# Mutating a minibinder against a DUF3828 domain-containing protein

The target is a DUF3828 domain-containing protein, or possibly one domain of it: MRLVPLAASLFLALTGLANAQAYDTPQDLLEAFYEPYVSGEFYEDESPFRSAALQALYDADADSTPAGEMGALSFDPYIDGQDYELTDFVIGEPQIDGDTAIVDVDFRNFGAARHLTYDLVFEDGGWRIDDVVSTNPENQYRLSEIFAGAASIAN

The starting binder has 69 residues: MKYEFELYYYNKNGERVTVIYIVEFDTSKLDNKEISYKVDKIARKLFKQVKKDYPEAIEVFLRGVRRIG

Backbone model:
Amino acid sequence: MRLVPLAASLFLALTGLANAQAYDTPQDLLEAFYEPYVSGEFYEDESPFRSAALQALYDADADSTPAGEMGALSFDPYIDGQDYELTDFVIGEPQIDGDTAIVDVDFRNFGAARHLTYDLVFEDGGWRIDDVVSTNPENQYRLSEIFAGAASIAN
Amino acid sequence: MKYEFELYYYNKNGERVTVIYIVEFDTSKLDNKEISYKVDKIARKLFKQVKKDYPEAIEVFLRGVRRIG
């Protein structure tokens, strides 16, 4: 399992062949998704990384958020933080069951240990992020539940 | 349109230091997804700007964004 260089550096060598939004393995998906935290160049549109279900939650949150205000996410759920300085990044071995997978991701952000568990799904020809969970005692969350809670309050 | 980005960091004494930037960008033709993307992009740039303006800052936080004009 590798943080960026590899897979990401070699990803680059493959960009001309790969459908940018079709990832054959959970590891390829997460390596591509996390590369911006290394390069500092973030994707303009992250929807290709998301399952249809997760994207629908993002869409609903955006549609219910007044212009110029923050939506349901007051932090970056993919790093359990806001500002970023990731080190010691590890993508765990995927636990694949048909068209679903569970993958642990571990890293430090500004030296603080972070542990996230991803729910992934295979759909439309590639692996996609379906949900992410943090069990950090100081910030426990499931991304889908953050969106669900915000929707209830916005009414 | 003008947006107020309120950021903060903790100094070496553990005290919160608030930093406010007024950022102007046109959202009149943007849908909510496009606005969200641009706000995130600006916030990431402002994290870096805080560290330039306040070199003692290590980790920076966003408290909120609101439209003011």
């Amino acid at each position: 399992m590798r943080l960026v260089p590899l897979a990401a550096s070699l990803f680059l060598a493959l960009t001309g062949l790969a459908n940018a939004q079709a990832y054959d393995t959970p590891q390829d998906l997460l390596e591509a998704f996390y590369e911006p935290y290394v390069s500092g160049e973030f994707y303009e549109d992250e929807s290709p990384f998301r399952s249809a279900a997760l994207q629908a939650l993002y869409d609903a949150d955006a549609d219910s958020t007044p212009a110029g205000e923050m939506g349901a996410l007051s932090f970056d759920p993919y790093i359990d933080g806001q500002d970023y300085e990731l080190t010691d990044f590890v993508i765990g071995e995927p636990q694949i069951d048909g068209d679903t997978a569970i993958v642990d991701v571990d890293f430090r952000n500004f030296g603080a240990a972070r542990h996230l568990t991803y729910d992934l799904v295979f759909e439309d020809g590639g692996w996609r992020i379906d949900d992410v969970v943090s069990t950090n005692p100081e910030n426990q969350y499931r991304l889908s539940e953050i969106f669900a809670g915000a929707a209830s309050i916005a009414n | 349109m003008k947006y107020e980005f309120e950021l903060y960091y903790y100094n070496k004494n553990g005290e919160r230091v608030t930093v406010i930037y007024i950022v102007e960008f046109d959202t009149s033709k943007l849908d909510n997804k496009e606005i969200s993307y641009k706000v995130d992009k600006i916030a990431r740039k402002l994290f870096k700007q805080v560290k330039k303006d306040y070199p003692e800052a290590i980790e920076v936080f966003l408290r909120g964004v609101r439209r003011i004009g």

Every complex here is a computed model, and every binding outcome is a prediction rather than a measurement.

The site is acidic and mostly loops. The binder's first helix lies across target Asp59, Ala62 and Phe42 to Glu44, and its Lys33, Arg44 and Lys51 pair with target Asp59, Asp76 and Asp83, respectively. The binder's strands reach target Gly68, Met70 and Gln82, while one of its loops rests on target Phe110.

## Serine 36 to asparagine

Serine 36 to asparagine pushes predicted binding upward. The serine, on the binder's helix, has no stable contact, whereas the longer amide just reaches target Ala62 and Glu69. That reach may be what helps, although the contacts are light and binder Lys33 stops packing against target Asp59. This variant becomes the running best.

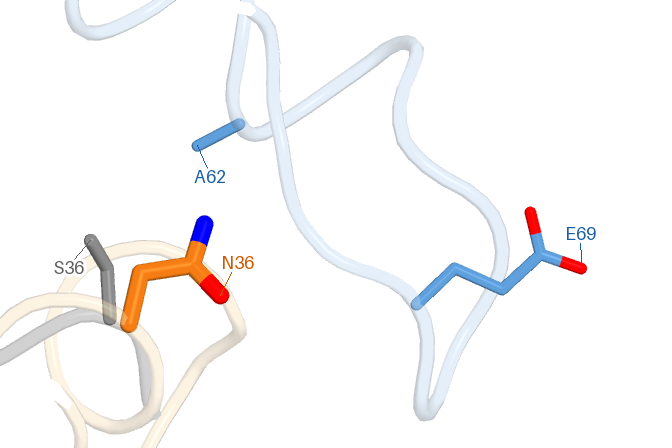
Serine 36 to asparagine, with the old side chain gray, the new one orange, and target Ala62 and Glu69 blue. These views use one predicted model apiece and draw its polar contacts as dashes; the text goes by what most predictions agree on, which may be fewer bonds.

## Valine 39 to asparagine

The valine 39 to asparagine variant is predicted to bind about as tightly as the running best. This helix position goes from no lasting contact to grazing target Gly68. Binder Asn32 gains hydrogen bonds to the target backbone while binder Tyr37 leaves target Tyr43 and Glu44, perhaps an even trade. Valine stays.

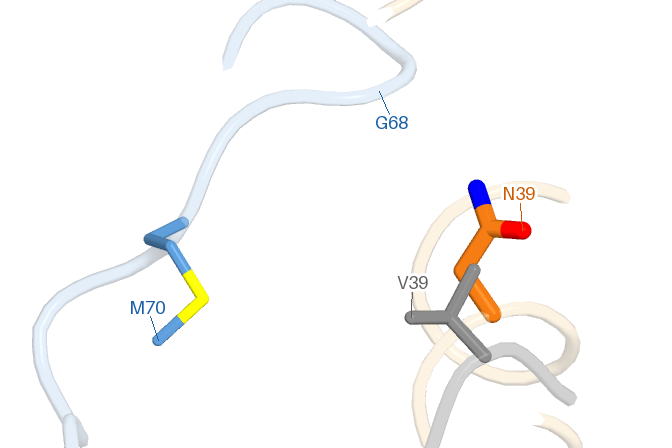
Valine 39 to asparagine, beside target Gly68 and Met70.

## Asparagine 36 to glutamate and leucine 62 to tyrosine

Compared with the running best, the binder carrying asparagine 36 to glutamate and leucine 62 to tyrosine shows a loss of predicted affinity. On the third strand, Tyr62 keeps the backbone hydrogen bond to target Gln82 and rests against target Met70. Glu36, however, puts a negative charge near target Asp61. Repulsion is a plausible cause, but the two mutations are not separated, and neither is kept.

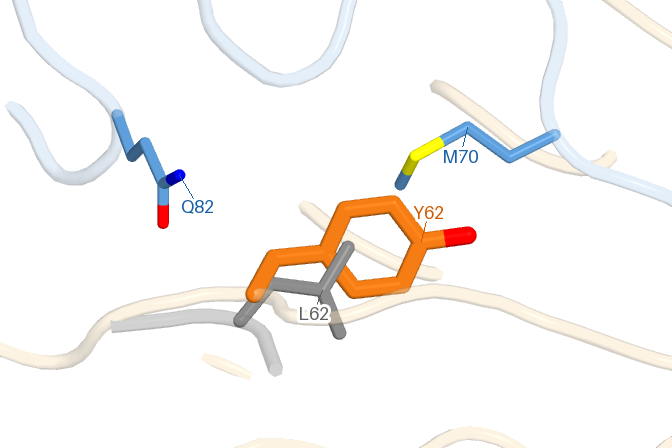
Leucine 62 to tyrosine, with target Met70 and Gln82.

## Asparagine 32 to methionine

With asparagine 32 to methionine, modelled engagement with the target fades. Both side chains sit against target Ala62, so the contacts do not explain the loss. Possibly this end of the helix prefers an amide that can donate hydrogen bonds to nearby backbone. Asparagine stays.

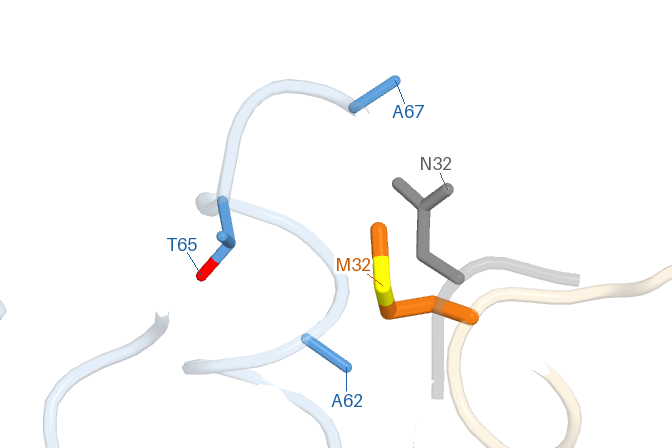
Asparagine 32 to methionine, near target Ala62, Thr65 and Ala67.

## Lysine 51 to arginine

Lysine 51 to arginine, farther along the helix, weakens predicted binding. Either residue forms a salt bridge with target Asp83, so charge pairing cannot account for the difference. The broader guanidinium group may simply fit less well, and lysine is retained.

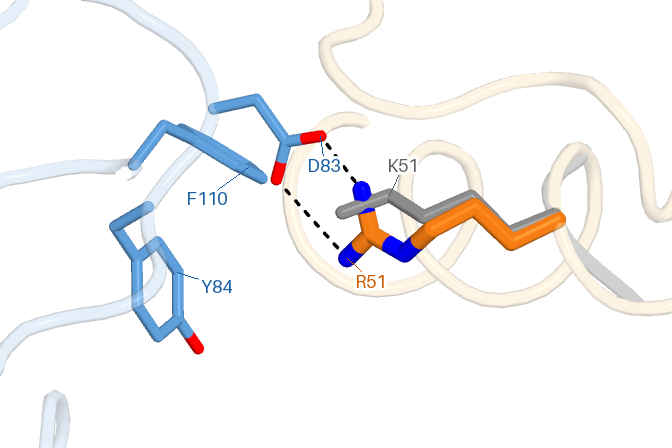
Lysine 51 to arginine, with the old binder laid onto the new pose beside target Asp83, Tyr84 and Phe110.

## Asparagine 36 to aspartate and arginine 44 to leucine

The binder bearing asparagine 36 to aspartate and arginine 44 to leucine is expected to stick far worse than the running best. In mid-helix, leucine preserves arginine's packing against target Phe42 and Tyr84 but loses the salt bridge to target Asp76. Asp36 brushes target Glu69, another acid. Both mutations make the binder more negative against an acidic surface, so either could contribute. Both are dropped.

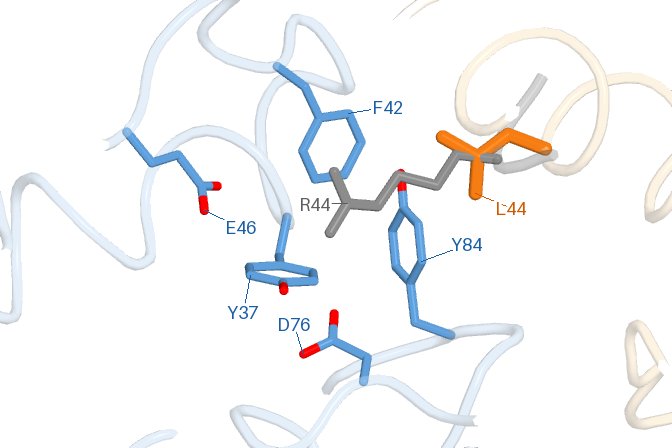
Arginine 44 to leucine, among target Tyr37, Phe42, Glu46, Asp76 and Tyr84.

## Valine 65 to histidine

Valine 65 to histidine drives predicted binding sharply upward. Valine, on the third strand, only skims target Gly68 and Met70. Histidine packs against both and hydrogen-bonds to the backbone of target Glu69, suggesting that a flat, polar ring suits this loop.

Elsewhere, binder Met1 meets target Ala67, and binder Tyr3 and Asn32 bond to the backbones of target Gly68 and Asp63, respectively. Binder Tyr37 leaves target Tyr43 and Glu44. His65 joins Asn36 in the running best.

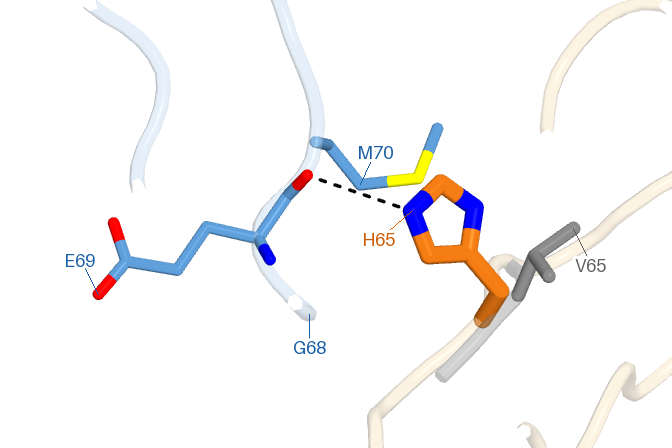
Valine 65 to histidine, with target Gly68, Glu69 and Met70.

## Tyrosine 37 to arginine and valine 60 to lysine

The variant with tyrosine 37 to arginine and valine 60 to lysine is predicted to bind far less tightly than the running best. Binder Tyr37 now hydrogen-bonds to Gln55, Tyr58 and Asp59 on a target helix, and arginine abandons these for target Asp45. In the binder's loop, Lys60 keeps the backbone bond to target Asp83 and adds a salt bridge to it, but the pose shifts. Extra positive charge apparently does not suffice at this acidic site. Neither mutation is kept.

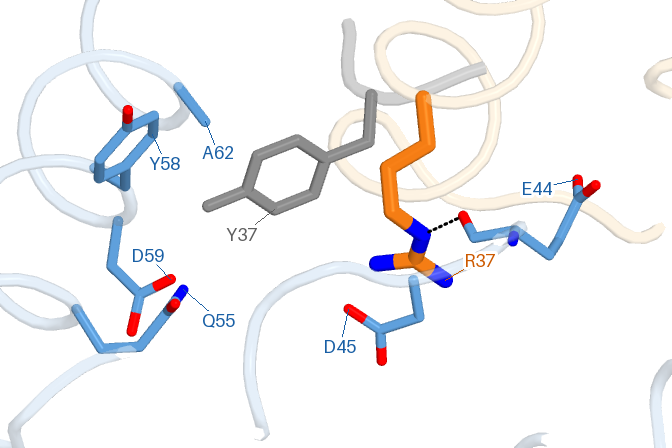
Tyrosine 37 to arginine, with target Glu44, Asp45, Gln55, Tyr58, Asp59 and Ala62.

## Valine 60 to alanine and histidine 65 to valine

Against the running best, the binder carrying valine 60 to alanine and histidine 65 to valine shows a large loss of computed affinity. Ala60 retains the backbone bond to target Asp83. Val65 only grazes target Gly68 to Met70, and the neighbouring contacts that arrived with histidine disappear. Given the earlier single mutation, the reversion probably explains much of this, though alanine may contribute. The running best stands.

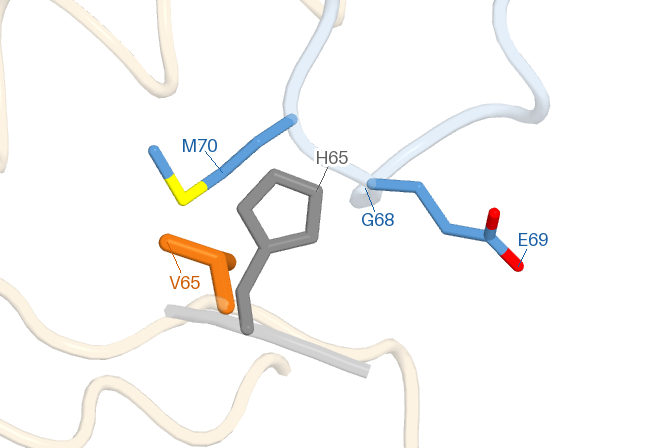
Histidine 65 to valine, beside target Gly68, Glu69 and Met70.

## Tyrosine 37 to lysine

With tyrosine 37 to lysine, engagement is predicted to weaken. Tyrosine's hydrogen bonds to the target helix and its packing against target Ala62 vanish, and lysine finds no steady partner. A flexible amine seems a poor substitute for a ring that both packs and presents a hydroxyl. Tyrosine stays.

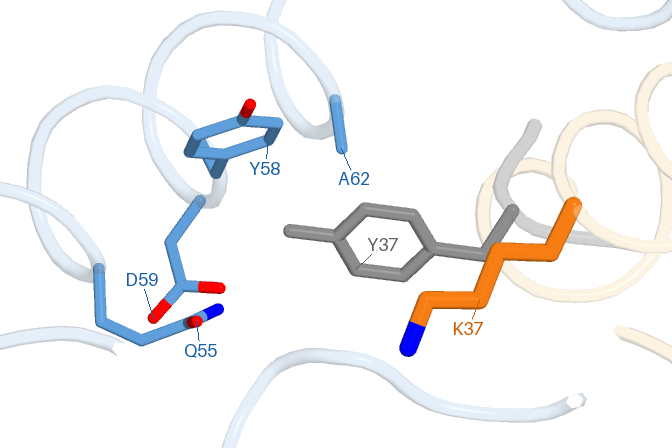
Tyrosine 37 to lysine, with target Gln55, Tyr58, Asp59 and Ala62.

## Glutamate 59 to proline

Glutamate 59 to proline leaves predicted binding about where it is. Both loop residues lie against target Phe110, and proline also touches target Asp83, so the carboxylate looks dispensable. Other contacts come and go, including the loss of binder Arg44's salt bridge to target Asp76. The mutation is not carried forward.

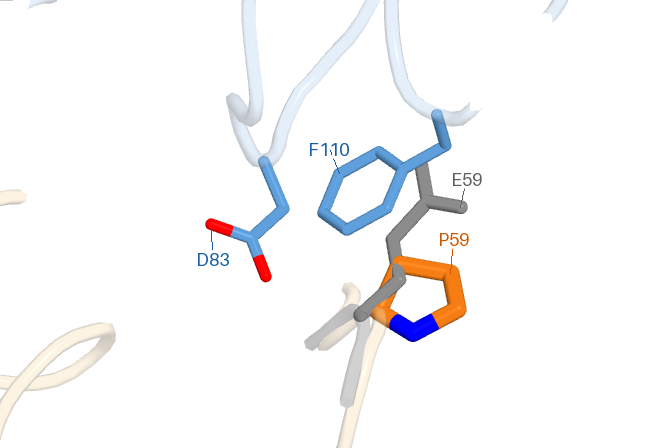
Glutamate 59 to proline, next to target Asp83 and Phe110.

## Lysine 33 to histidine

The binder bearing lysine 33 to histidine is expected to hold the target far worse than the running best. Lysine lies along target Asp59, Ala62 and Asp63, whereas histidine makes only glancing contacts, and the pose shifts. A shorter, mostly neutral side chain probably suits this acidic helix poorly. Lysine remains.

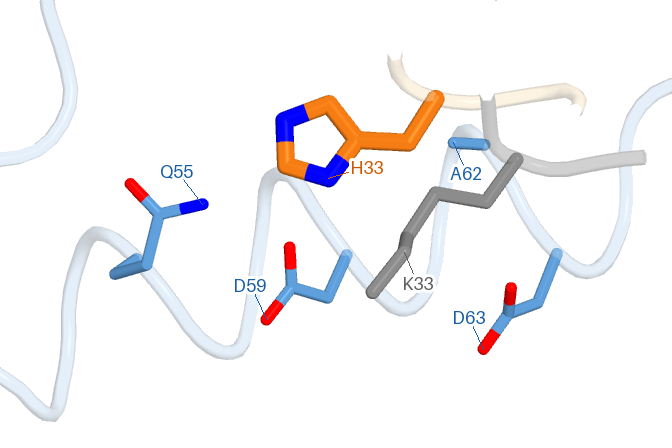
Lysine 33 to histidine, with target Gln55, Asp59, Ala62 and Asp63.

## Arginine 44 to glutamine

Arginine 44 to glutamine sends predicted binding steeply downward. Glutamine still touches target Phe42 but loses the salt bridges to target Glu46 and Asp76 and the hydrogen bond to the target's own Tyr37, and the binder moves. Since the Pro59 variant tolerates losing two of these links, the charge and the network as a whole may matter more than any one bond. Arginine is retained.

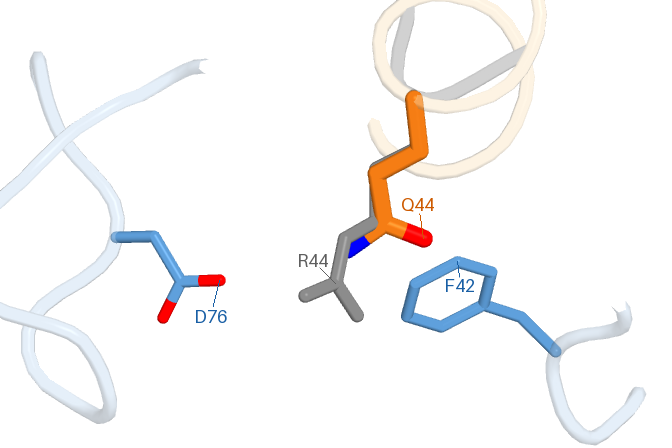
Arginine 44 to glutamine, with the old binder laid onto the new pose near target Phe42 and Asp76.

## Tyrosine 3 to phenylalanine and lysine 41 to valine

The variant with tyrosine 3 to phenylalanine and lysine 41 to valine is predicted to bind more tightly than the running best. On the first strand, Phe3 gives up a hydrogen bond to target Gly68 but still packs there. On the helix, Val41 settles against target Glu44, which lysine hardly reaches.

Binder Asn36 and His65 now bond to the backbone of target Gly68, the histidine switching from Glu69, which may compensate for the missing hydroxyl. Neither mutation can be credited alone, and both enter the running best.

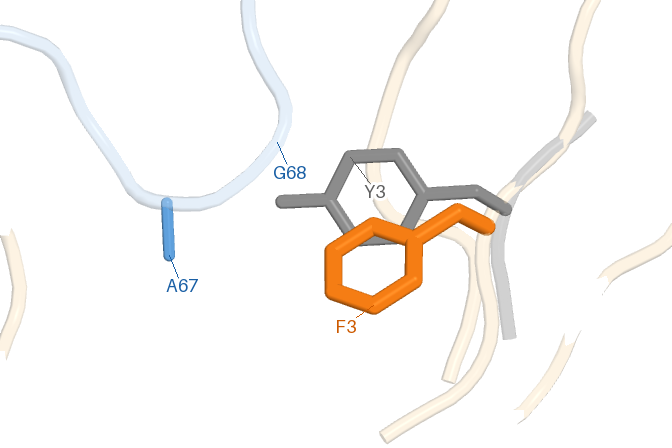
Tyrosine 3 to phenylalanine, beside target Ala67 and Gly68.

## Valine 41 to isoleucine

Relative to the running best, valine 41 to isoleucine brings essentially no change in predicted affinity. Both branched side chains rest against target Glu44, and the extra carbon finds no new partner. Valine stays.

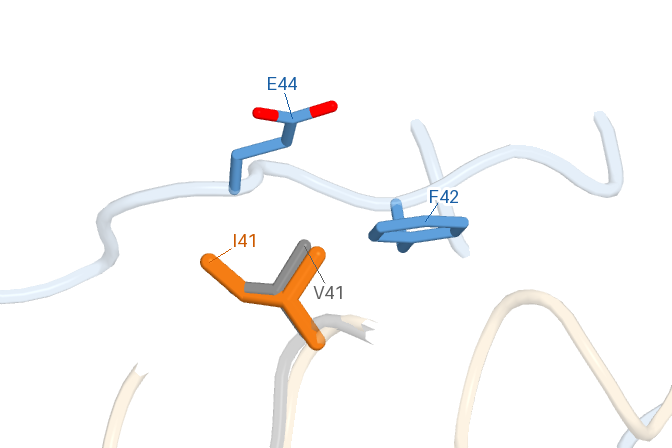
Valine 41 to isoleucine, with target Phe42 and Glu44.

## Phenylalanine 3 to isoleucine

With phenylalanine 3 to isoleucine, modelled engagement remains about steady. Isoleucine also covers target Gly68, although binder Arg66 loses its backbone bond to that glycine. An aromatic ring appears unnecessary here, but the running best keeps phenylalanine.

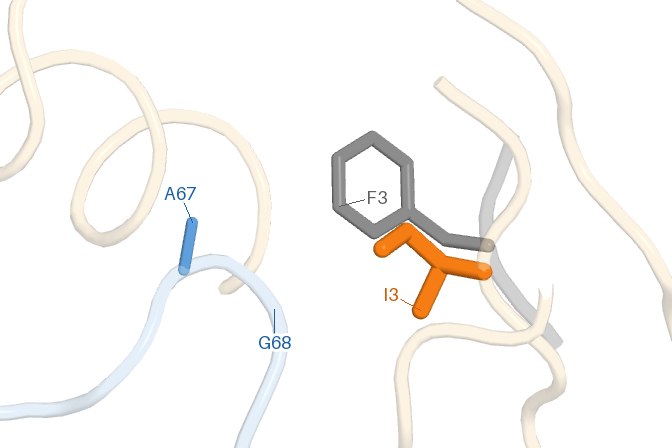
Phenylalanine 3 to isoleucine, near target Ala67 and Gly68.

## Phenylalanine 3 to threonine and lysine 51 to tyrosine

Together, phenylalanine 3 to threonine and lysine 51 to tyrosine greatly weaken predicted binding. The small threonine loses touch with target Gly68, while tyrosine replaces the salt bridge to target Asp83 with packing alone. The pose shifts, perhaps because two separate parts of the interface loosen at once. Their shares of the loss are unknown, and neither mutation is kept.

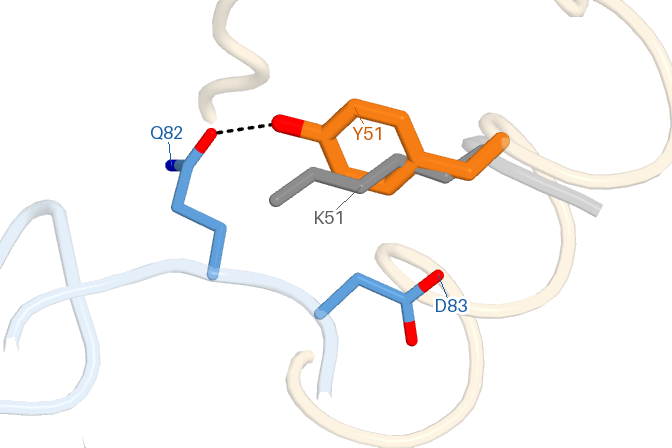
Lysine 51 to tyrosine, with the old binder laid onto the new pose beside target Gln82 and Asp83.

## What the target wants from a binder

The best design overall combines serine 36 to asparagine, valine 65 to histidine, tyrosine 3 to phenylalanine and lysine 41 to valine. It is predicted to bind far better than the start, with a confidently modelled interface.

Its sequence is: MKFEFELYYYNKNGERVTVIYIVEFDTSKLDNKEINYKVDVIARKLFKQVKKDYPEAIEVFLRGHRRIG

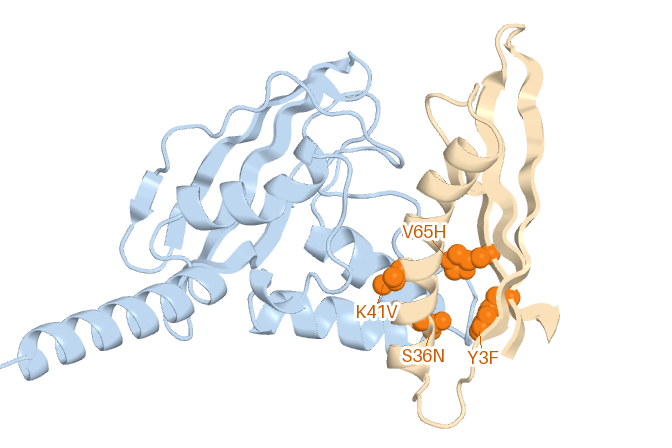
The whole final complex, with the target pale blue, the binder pale orange and the side chains that differ from the start as orange spheres.

Along target Ala62 to Met70, the predictions favor neutral polar side chains that bond to backbone: binder Asn32, Asn36 and especially His65. They also favor specific positive residues, with binder Lys33 along target Asp59 and Asp63, binder Arg44 pairing with target Glu46 and Asp76, and binder Lys51 with target Asp83, where even arginine does worse. Binder Tyr37 suits the target helix.

Hydrophobic residues at binder positions 3 and 41 are favored as a pair, and isoleucine serves about as well at either. Binder residues 60 and 62 hold target Asp83 and Gln82 through backbone bonds that survive every side chain tried.

The predictions argue against removing the positive anchors, putting methionine at binder position 32, or trading binder Tyr37 for a charge. Acids at binder position 36 and threonine at position 3 also look unfavorable, though each appears only alongside another mutation.